# Editing a minibinder against a Mesorhizobium Roadblock/LC7 domain-containing protein

Target sequence: MTISSSGGHAAGSTSSTEIDIKQRPELLELLGIRSIVHPDGDDATITLRTSNGPIGLSVSLSQIAAADIEIRNTAILMHYRQSMKKDAGVRAFDDLLRTAVSPAETDVYVDGDTGDRLFVLRFADDRLPLVVRQSPEKLAAILQDVADISRRTAN

Starting binder, 70 residues: SDEDEFSEEEKKQFAEFFEDFLDDLLESLREAIEKARKDGKLTEKALFQLLAIFFAVEYQMQSPYDRVQN

Modelled complex:
Amino acid sequence: MTISSSGGHAAGSTSSTEIDIKQRPELLELLGIRSIVHPDGDDATITLRTSNGPIGLSVSLSQIAAADIEIRNTAILMHYRQSMKKDAGVRAFDDLLRTAVSPAETDVYVDGDTGDRLFVLRFADDRLPLVVRQSPEKLAAILQDVADISRRTAN
Amino acid sequence: SDEDEFSEEEKKQFAEFFEDFLDDLLESLREAIEKARKDGKLTEKALFQLLAIFFAVEYQMQSPYDRVQN
Repeated sequence: MTISSSGGHAAGSTSSTEIDIKQRPELLELLGIRSIVHPDGDDATITLRTSNGPIGLSVSLSQIAAADIEIRNTAILMHYRQSMKKDAGVRAFDDLLRTAVSPAETDVYVDGDTGDRLFVLRFADDRLPLVVRQSPEKLAAILQDVADISRRTAN
Repeated sequence: SDEDEFSEEEKKQFAEFFEDFLDDLLESLREAIEKARKDGKLTEKALFQLLAIFFAVEYQMQSPYDRVQN
């Protein structure tokens, strides 16, 4: 087992030998999460229930968006590693795919300054739209790759 | 130190998985476009809807790939 550095900083000053012993693990167990969106919509309070009591976090919209990406990445990597343990390879990933949410609507916009495409996927539930920017060069490359179907299909 | 979260072997294995996943996704995109074309239903809107889904999945998988490799 690789010993993980928490990336945390030693918090604050300490004045007692009791602290030098480091009897407590650095990790807390997450038992639940709740949120309250403030009326202006610019921030929210996230309450984490942990094995050592509740922790309140104030988050901006940009901060919660970044956290969402990191949590999604973590979930994907957890499923990947479980798939590798099961020898079946893809079964755990298939279970994830069965729960996928289809977009209710898609739109595309062109950034007039760059020519980039902005693909917008909107969902029927309350999740934020997914916006993906794609360069005209990458779009052309994908379209060419699709047009070269015989190379991929013949195998 | 933080001991690398992913070993060099794991990084290679994930890269192979990532490439295989994107190849399968591209093949699925191709098949969907071909079917729409054969059915006479390949409009510009339909094509962009399929591309939007493809790019969204590619984008969402690129993020964990970058985290693993870096």

All structures and effects here are model predictions, and none has been checked by experiment.

## The binder's two helices

Step 1, Asp4Glu + Arg30Lys + Phe54Leu, is predicted to weaken binding. The edits fall in the binder's opening loop, helix 1 and helix 2, respectively. Neither this variant nor the start can be placed reliably on the target, so contacts offer no explanation.

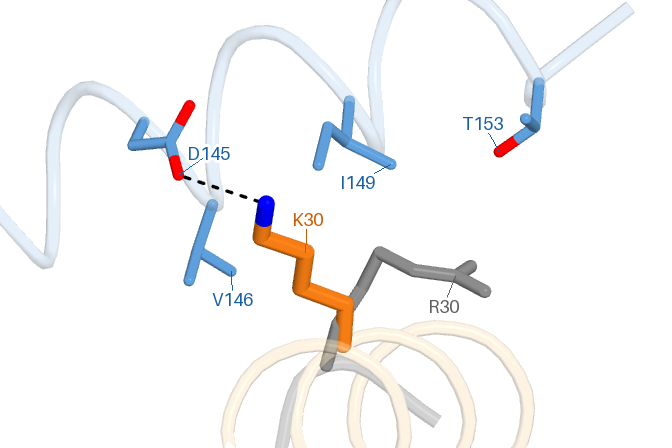
Arg30Lys near target Asp145, Val146 and Ile149, with the old side chain gray, the new one orange and target residues blue. Dashes in these pictures mark polar contacts in a single prediction; only those that persist from model to model count as bonds in the text.

Step 2, Leu26Met + Tyr59Met, is also predicted to weaken binding. Each helix receives a flexible methionine, but the placement remains too uncertain to say why that hurts. The start is still the working design.

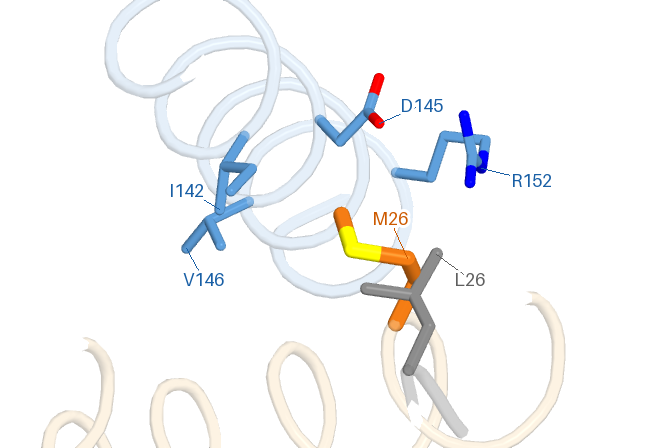
Leu26Met near target Ile142, Asp145 and Val146.

Step 3, Gln49Ser in helix 2, is predicted to strengthen binding. The complex now has a credible arrangement, with Ser49 hydrogen-bonded to Thr106 on a target strand. A short polar side chain probably suits a close approach that glutamine obstructs. This becomes the working design.

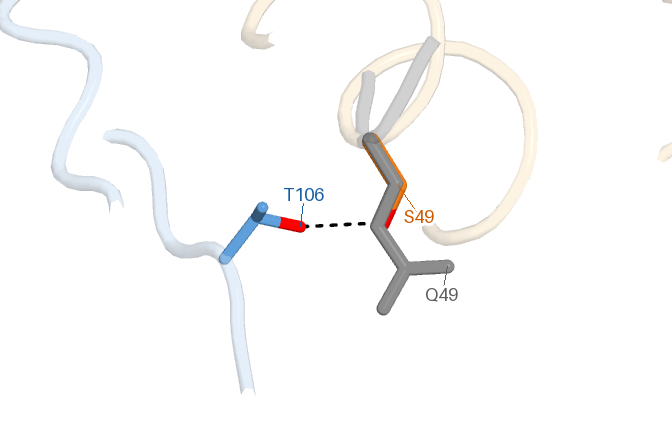
Gln49Ser beside target Thr106.

## The far end of helix 2

In step 4, Asp24Val + Ala46Thr + Ser63Asn is predicted to weaken binding greatly. Previously, binder Asp24 grazes target Arg91, Ala46 has no lasting partner, and Ser63 hydrogen-bonds to target Asn73. The variant has no dependable placement. Disturbing that bond is one possible cause, though the edits are not separated.

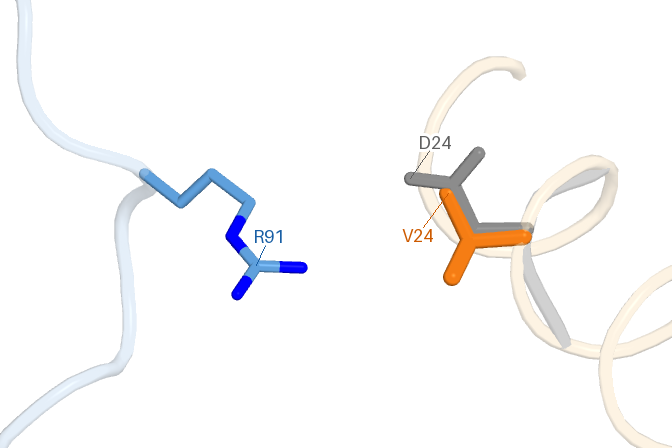
Asp24Val near target Arg91, with the variant laid onto the earlier design's pose.

Weaker binding is predicted for step 5, Gln60Tyr + Pro64Tyr. In the working design, Gln60 has a backbone hydrogen bond with target Arg72, and Pro64 rests against target Asn73, Ile76 and Leu77. The docking becomes uncertain, perhaps because two rings crowd this target helix.

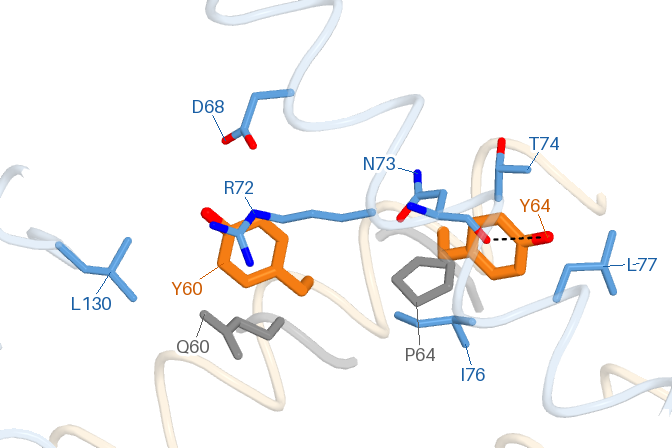
Gln60Tyr and Pro64Tyr near target Arg72, Asn73, Ile76 and Leu77.

Step 6 tries Gln60Tyr alone, which is predicted to weaken binding too. The arrangement that supplied the bond to target Arg72 again gives way to an uncertain one. On this background, tyrosine at 60 is unfavorable even with Pro64 intact.

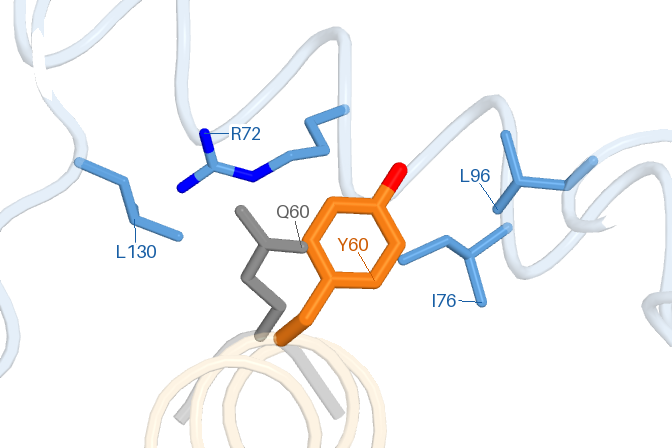
Gln60Tyr near target Arg72, Ile76 and Leu130.

Step 7, Leu47Phe + Ala56Met + Arg67Trp, is predicted to weaken binding. Binder Leu47 has no persistent contact, but Ala56 sits against target Leu121, and Arg67 forms a salt bridge with target Glu70, hydrogen-bonds to Thr74 and leans on Leu77. The variant cannot be positioned reliably. Tryptophan cannot replace the charge, and methionine may be too long for its site. The step 3 design stays.

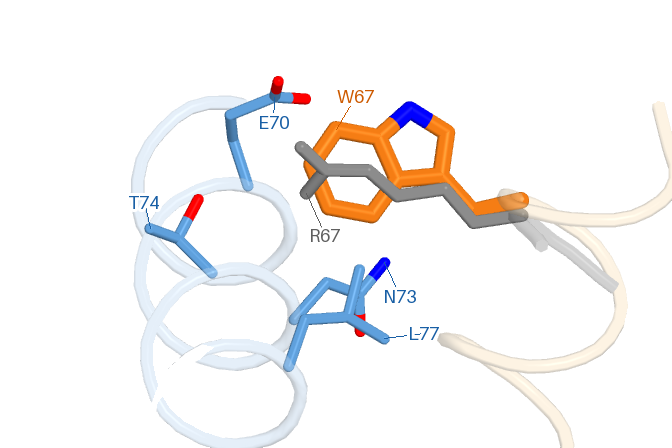
Arg67Trp near target Glu70, Thr74 and Leu77.

## Facing the target's strands and last helix

Step 8, Arg30Ala + Ala56Gly, is predicted to strengthen binding greatly. In helix 1, Ala30 keeps arginine's contacts with target Val146 and Ile149 but loses Ser150. Gly56 trades alanine's firm contact with target Leu121 for light ones with Val101, Leu121, Leu130 and Val132. Binder Tyr59 and Gln60 now reach target Leu130, while Phe17 leaves target Ala92.

Glycine usually destabilizes a helix, but here losing a methyl group may let helix 2 settle closer to the strands. Neither edit can be credited alone, and both enter the working design.

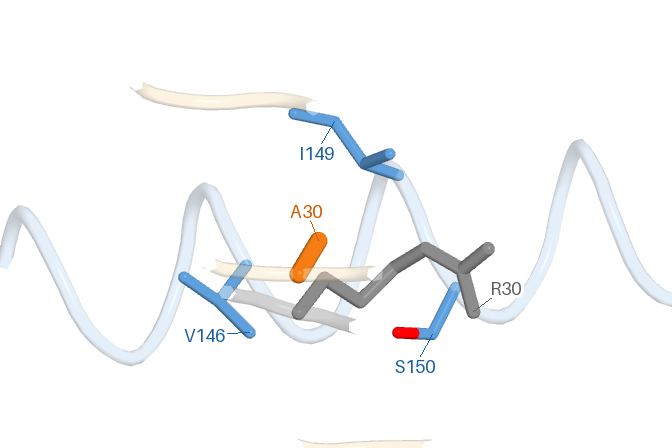
Arg30Ala beside target Val146, Ile149 and Ser150.

For step 9, Glu3Tyr + Leu51Phe, the prediction is much weaker binding. Tyr3 finds target Leu27, where glutamate had no regular partner. Phe51 keeps leucine's contacts with target Phe119 and Leu143 but exchanges Leu139 for Ile142. Despite new contacts elsewhere, binder Gln60, Ser63 and Pro64 lose target Leu130, Asn73 and Ile76, respectively. The larger ring may be shifting helix 2.

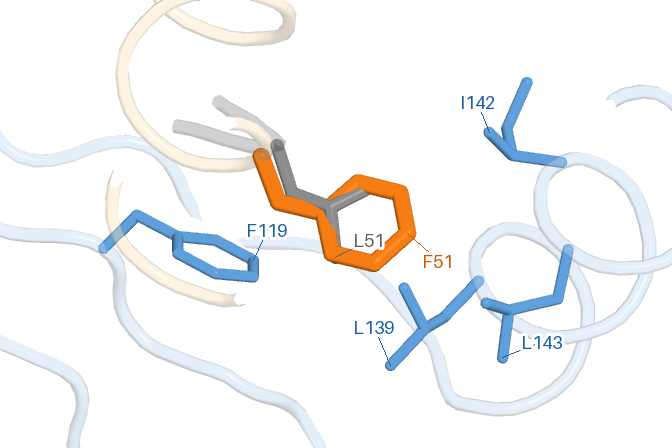
Leu51Phe among target Phe119, Leu139, Ile142 and Leu143.

Step 10, Ile53Tyr + Met61Ile, is predicted to weaken binding sharply. Binder position 53 touches target Pro103 either way, but Ile61 loses methionine's hold on target Phe93 and Leu97. The shorter, branched side chain probably lacks the reach. Binder Phe6, Gln60 and Ser63 lose contacts as well.

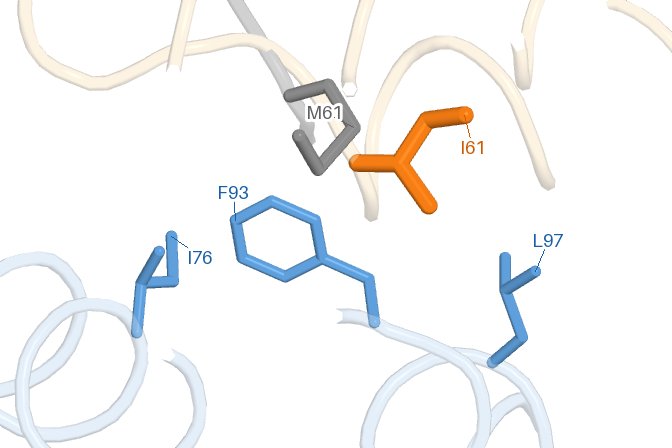
Met61Ile near target Ile76, Phe93 and Leu97.

Step 11 combines Gln13Leu + Leu51Ile + Phe55Trp, and binding is predicted to weaken greatly. Binder Gln13 only brushes target Tyr80, whereas Leu51 and Phe55 share a largely hydrophobic site around target Phe119 and Leu139, with Phe55 also meeting Gln134, Lys138 and Ile142. No reliable docking survives, suggesting that this site needs the right shape as well as nonpolar chemistry.

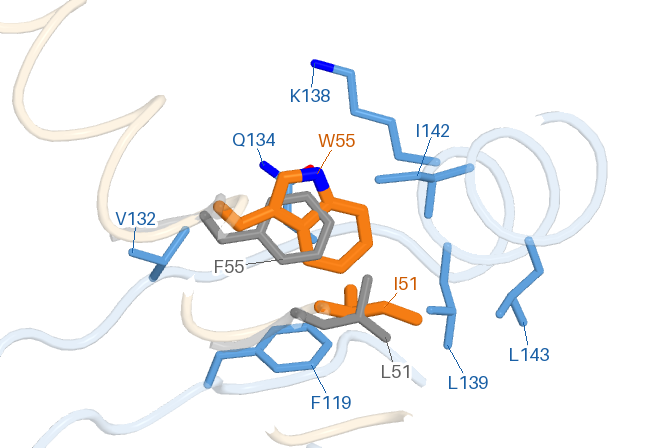
Leu51Ile and Phe55Trp near target Phe119, Leu139, Ile142 and Leu143.

Step 12, Phe48Tyr + Tyr59Leu, is predicted to weaken binding. Tyr48 retains phenylalanine's contacts with target Val108 and Phe119. Leu59, however, only skims target Arg72, Leu130 and Val132, where tyrosine lay firmly against the latter two. Binder Ser63 and Pro64 also lose contacts with the target's helix. The missing ring at 59 is the likelier cause.

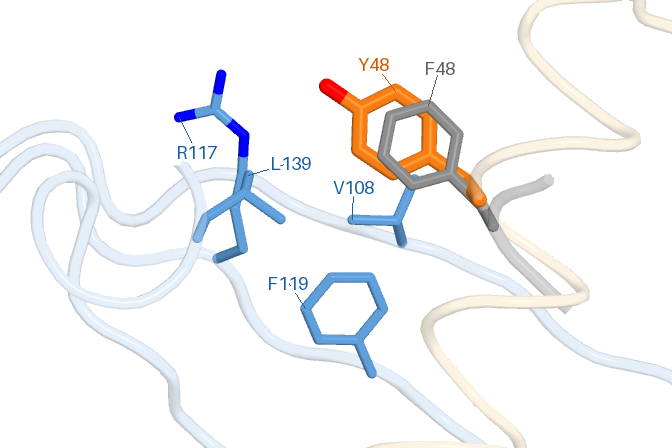
Phe48Tyr beside target Val108 and Phe119.

A large weakening of binding is predicted for step 13, Leu47Gln + Ala52Lys + Val68Ala. Beforehand, binder Leu47 grazes target Leu143, Ala52 nestles against Thr106 and Phe119, and Val68 covers Leu77. Afterwards the placement is uncertain. A long, charged lysine plausibly cannot fit alanine's space, though the other edits also remove nonpolar surface. The step 8 design remains.

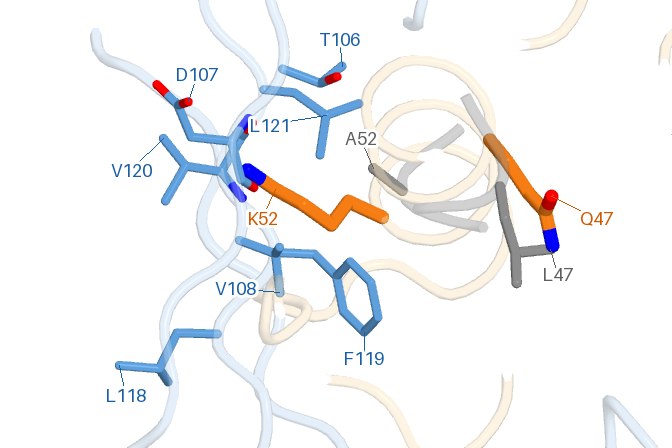
Leu47Gln and Ala52Lys near target Thr106, Phe119 and Leu121, with the variant laid onto the earlier design's pose.

## Around target Ile76 and along helix 1

Step 14, Leu29Met + Gln60Tyr + Pro64Val, is predicted to strengthen binding. Where glutamine lay against target Leu130, Tyr60 spans Arg72, Ile76, Val101 and Leu130. Val64 keeps proline's partners, target Asn73, Ile76 and Leu77, and restores a backbone NH to helix 2. Met29 only brushes target Ile142 and Val146, loosening leucine's contact with Val146. Binder Phe55 gains target Val132 and Ser63 bonds to target Arg72, while Phe14 leaves target Leu77.

The same tyrosine is unfavorable in step 6, so its value probably depends on its neighbors, perhaps Gly56 or Val64. All three edits are carried forward, with individual contributions unresolved.

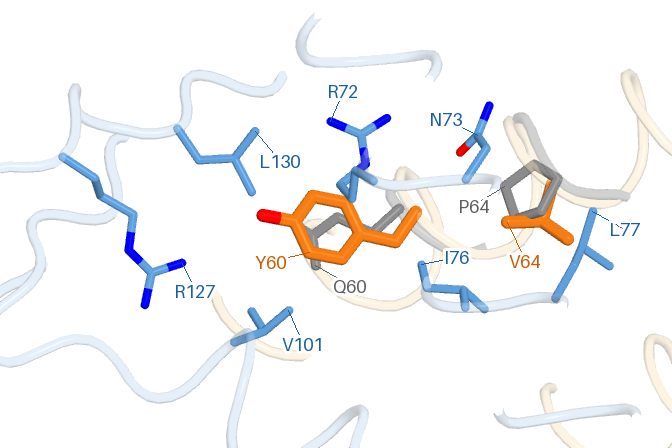
Gln60Tyr and Pro64Val near target Arg72, Asn73, Ile76, Leu77 and Leu130.

In step 15, Leu26Lys + Glu27Ile + Val64Ala is predicted to weaken binding. Lys26 keeps leucine's contacts with target Asp145 and Ile149 and adds a salt bridge to Asp145, while position 27 still just grazes target Ile149. Ala64 retains only target Ile76, and binder Phe17, Val57 and Tyr60 lose contacts, although Phe14 regains target Leu77. Thinner packing may outweigh the new charge pair.

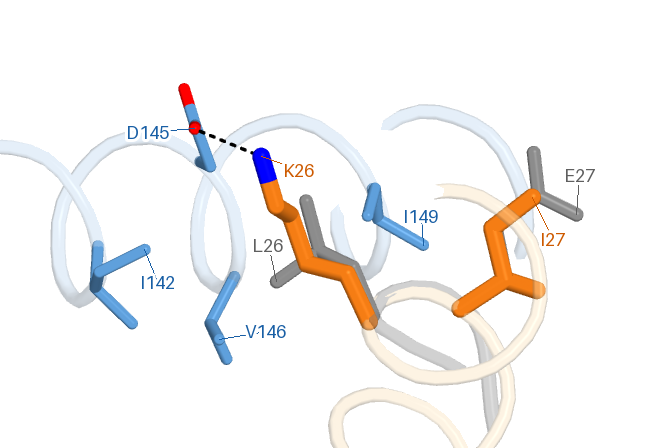
Leu26Lys and Glu27Ile near target Asp145 and Ile149.

Step 16, Gln13Glu + Val64Ala, is likewise predicted to weaken binding. Binder position 13 touches target Tyr80 and Met84 lightly either way. Ala64 keeps target Ile76 and makes a backbone hydrogen bond with Asn73, but loses Leu77. Binder Phe14 picks up that leucine, while Phe17, Phe21 and Phe55 each lose a partner. Alanine seems to underfill valine's site.

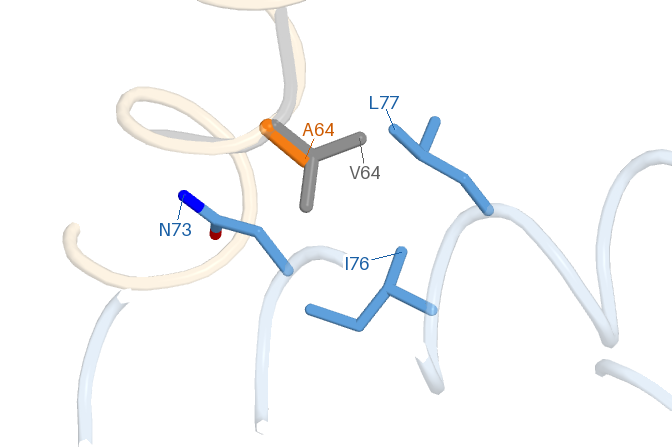
Val64Ala beside target Asn73, Ile76 and Leu77.

Step 17, Gln13Glu + Asp24Val + Val64Ala, leaves predicted binding about the same. Unlike aspartate, Val24 settles against target Val90, Arg91 and Asp94. Glu13 rests on target Met84, and Ala64 reaches target Leu77 as well as Ile76 and Asn73. Binder Phe14, Phe17 and Asp20 gain contacts, while Met61 loses target Leu97. Only Asp24Val distinguishes this variant from step 16, so it appears to offset that loss, probably through added packing. The working design is unchanged.

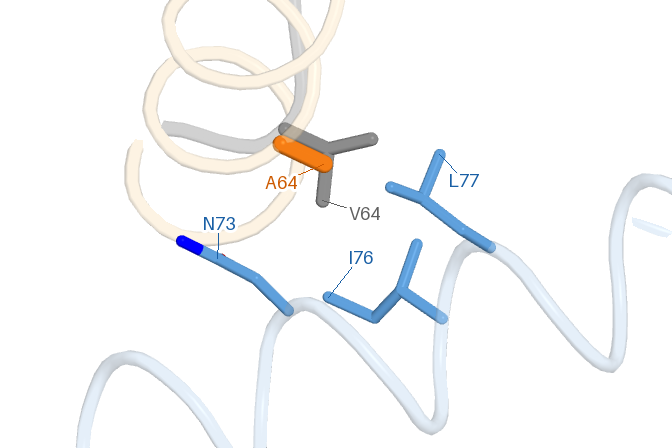
Val64Ala with target Asn73, Ile76 and Leu77.

With Gln13Glu alone in step 18, predicted binding is essentially unchanged and the edit is not kept. Glutamate skims target Tyr80 and Met84 just as glutamine does. This points to Val64Ala as the cost in step 16.

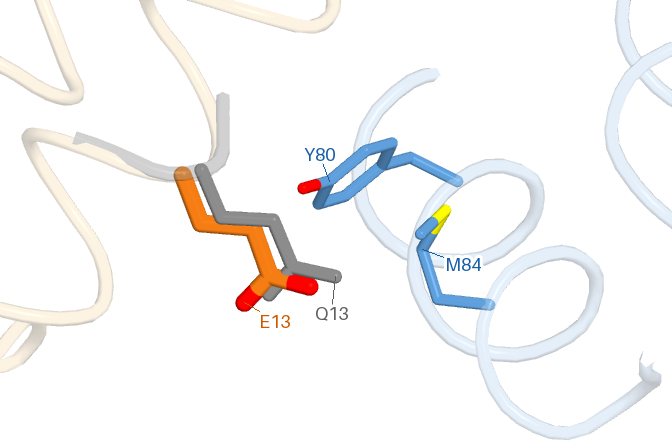
Gln13Glu near target Tyr80 and Met84.

Step 19, Gln13Glu + Leu26Lys, is predicted to make little difference to binding and is not adopted. Glu13 brushes only target Tyr80, and binder Phe17 gains target Met84. Lys26 again preserves leucine's contacts and pairs with target Asp145. The cost of taking both charges partly out of water may cancel their attraction.

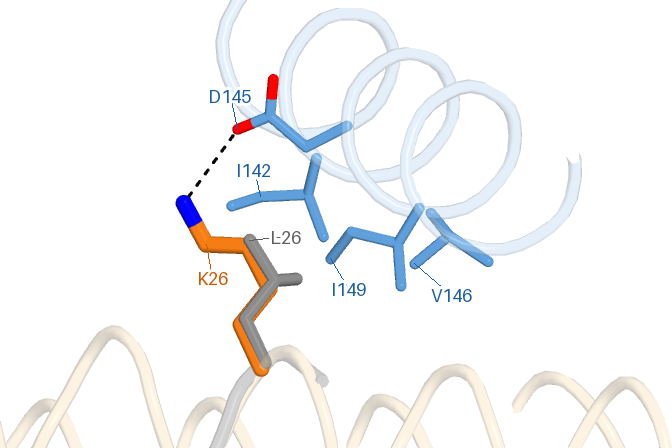
Leu26Lys near target Asp145 and Ile149.

## What this target wants from a binder

The best design comes from step 14 and is predicted to bind far more strongly than the start, with a confidently modelled interface. It carries Leu29Met + Arg30Ala + Gln49Ser + Ala56Gly + Gln60Tyr + Pro64Val.

Final sequence: SDEDEFSEEEKKQFAEFFEDFLDDLLESMAEAIEKARKDGKLTEKALFSLLAIFFGVEYYMQSVYDRVQN

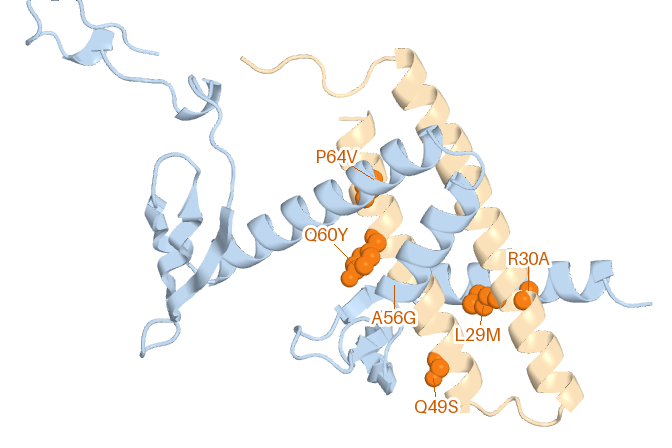
The whole final complex, with the target pale blue, the binder pale orange and side chains that differ from the start as orange spheres.

The predictions favor a helix 2 with small residues facing the target's strands: Ser49 bonding to target Thr106, plus Ala52 and Gly56. Around them, binder Phe48, Leu51 and Phe55 cover target Phe119 and its hydrophobic neighbors, Tyr59 and Tyr60 cover target Leu130, and Met61 reaches target Phe93 and Leu97. Valine is favored over alanine at binder position 64, against target Ile76 and Leu77.

Helix 1 supplies further packing, with Phe14, Phe17 and Phe21 along target Tyr80, Phe93 and Leu97, and Leu26, Ala30 and Ile33 around target Val146 and Ile149. Polar partners complete the modelled interface: binder Glu10, Glu58 and Arg67 pair with target Arg81, Lys138 and Glu70, respectively, and Ser63 bonds to target Arg72 and Asn73.

The predictions argue against bulk at binder positions 49, 52 and 56, reshaping 51 or 55, and shortening 59, 61 or 64, although most of that evidence comes from combined edits. Added charges at 13 and 26 bring no predicted gain. What this target appears to favor most is a close hydrophobic fit, with small and large side chains arranged to suit each other.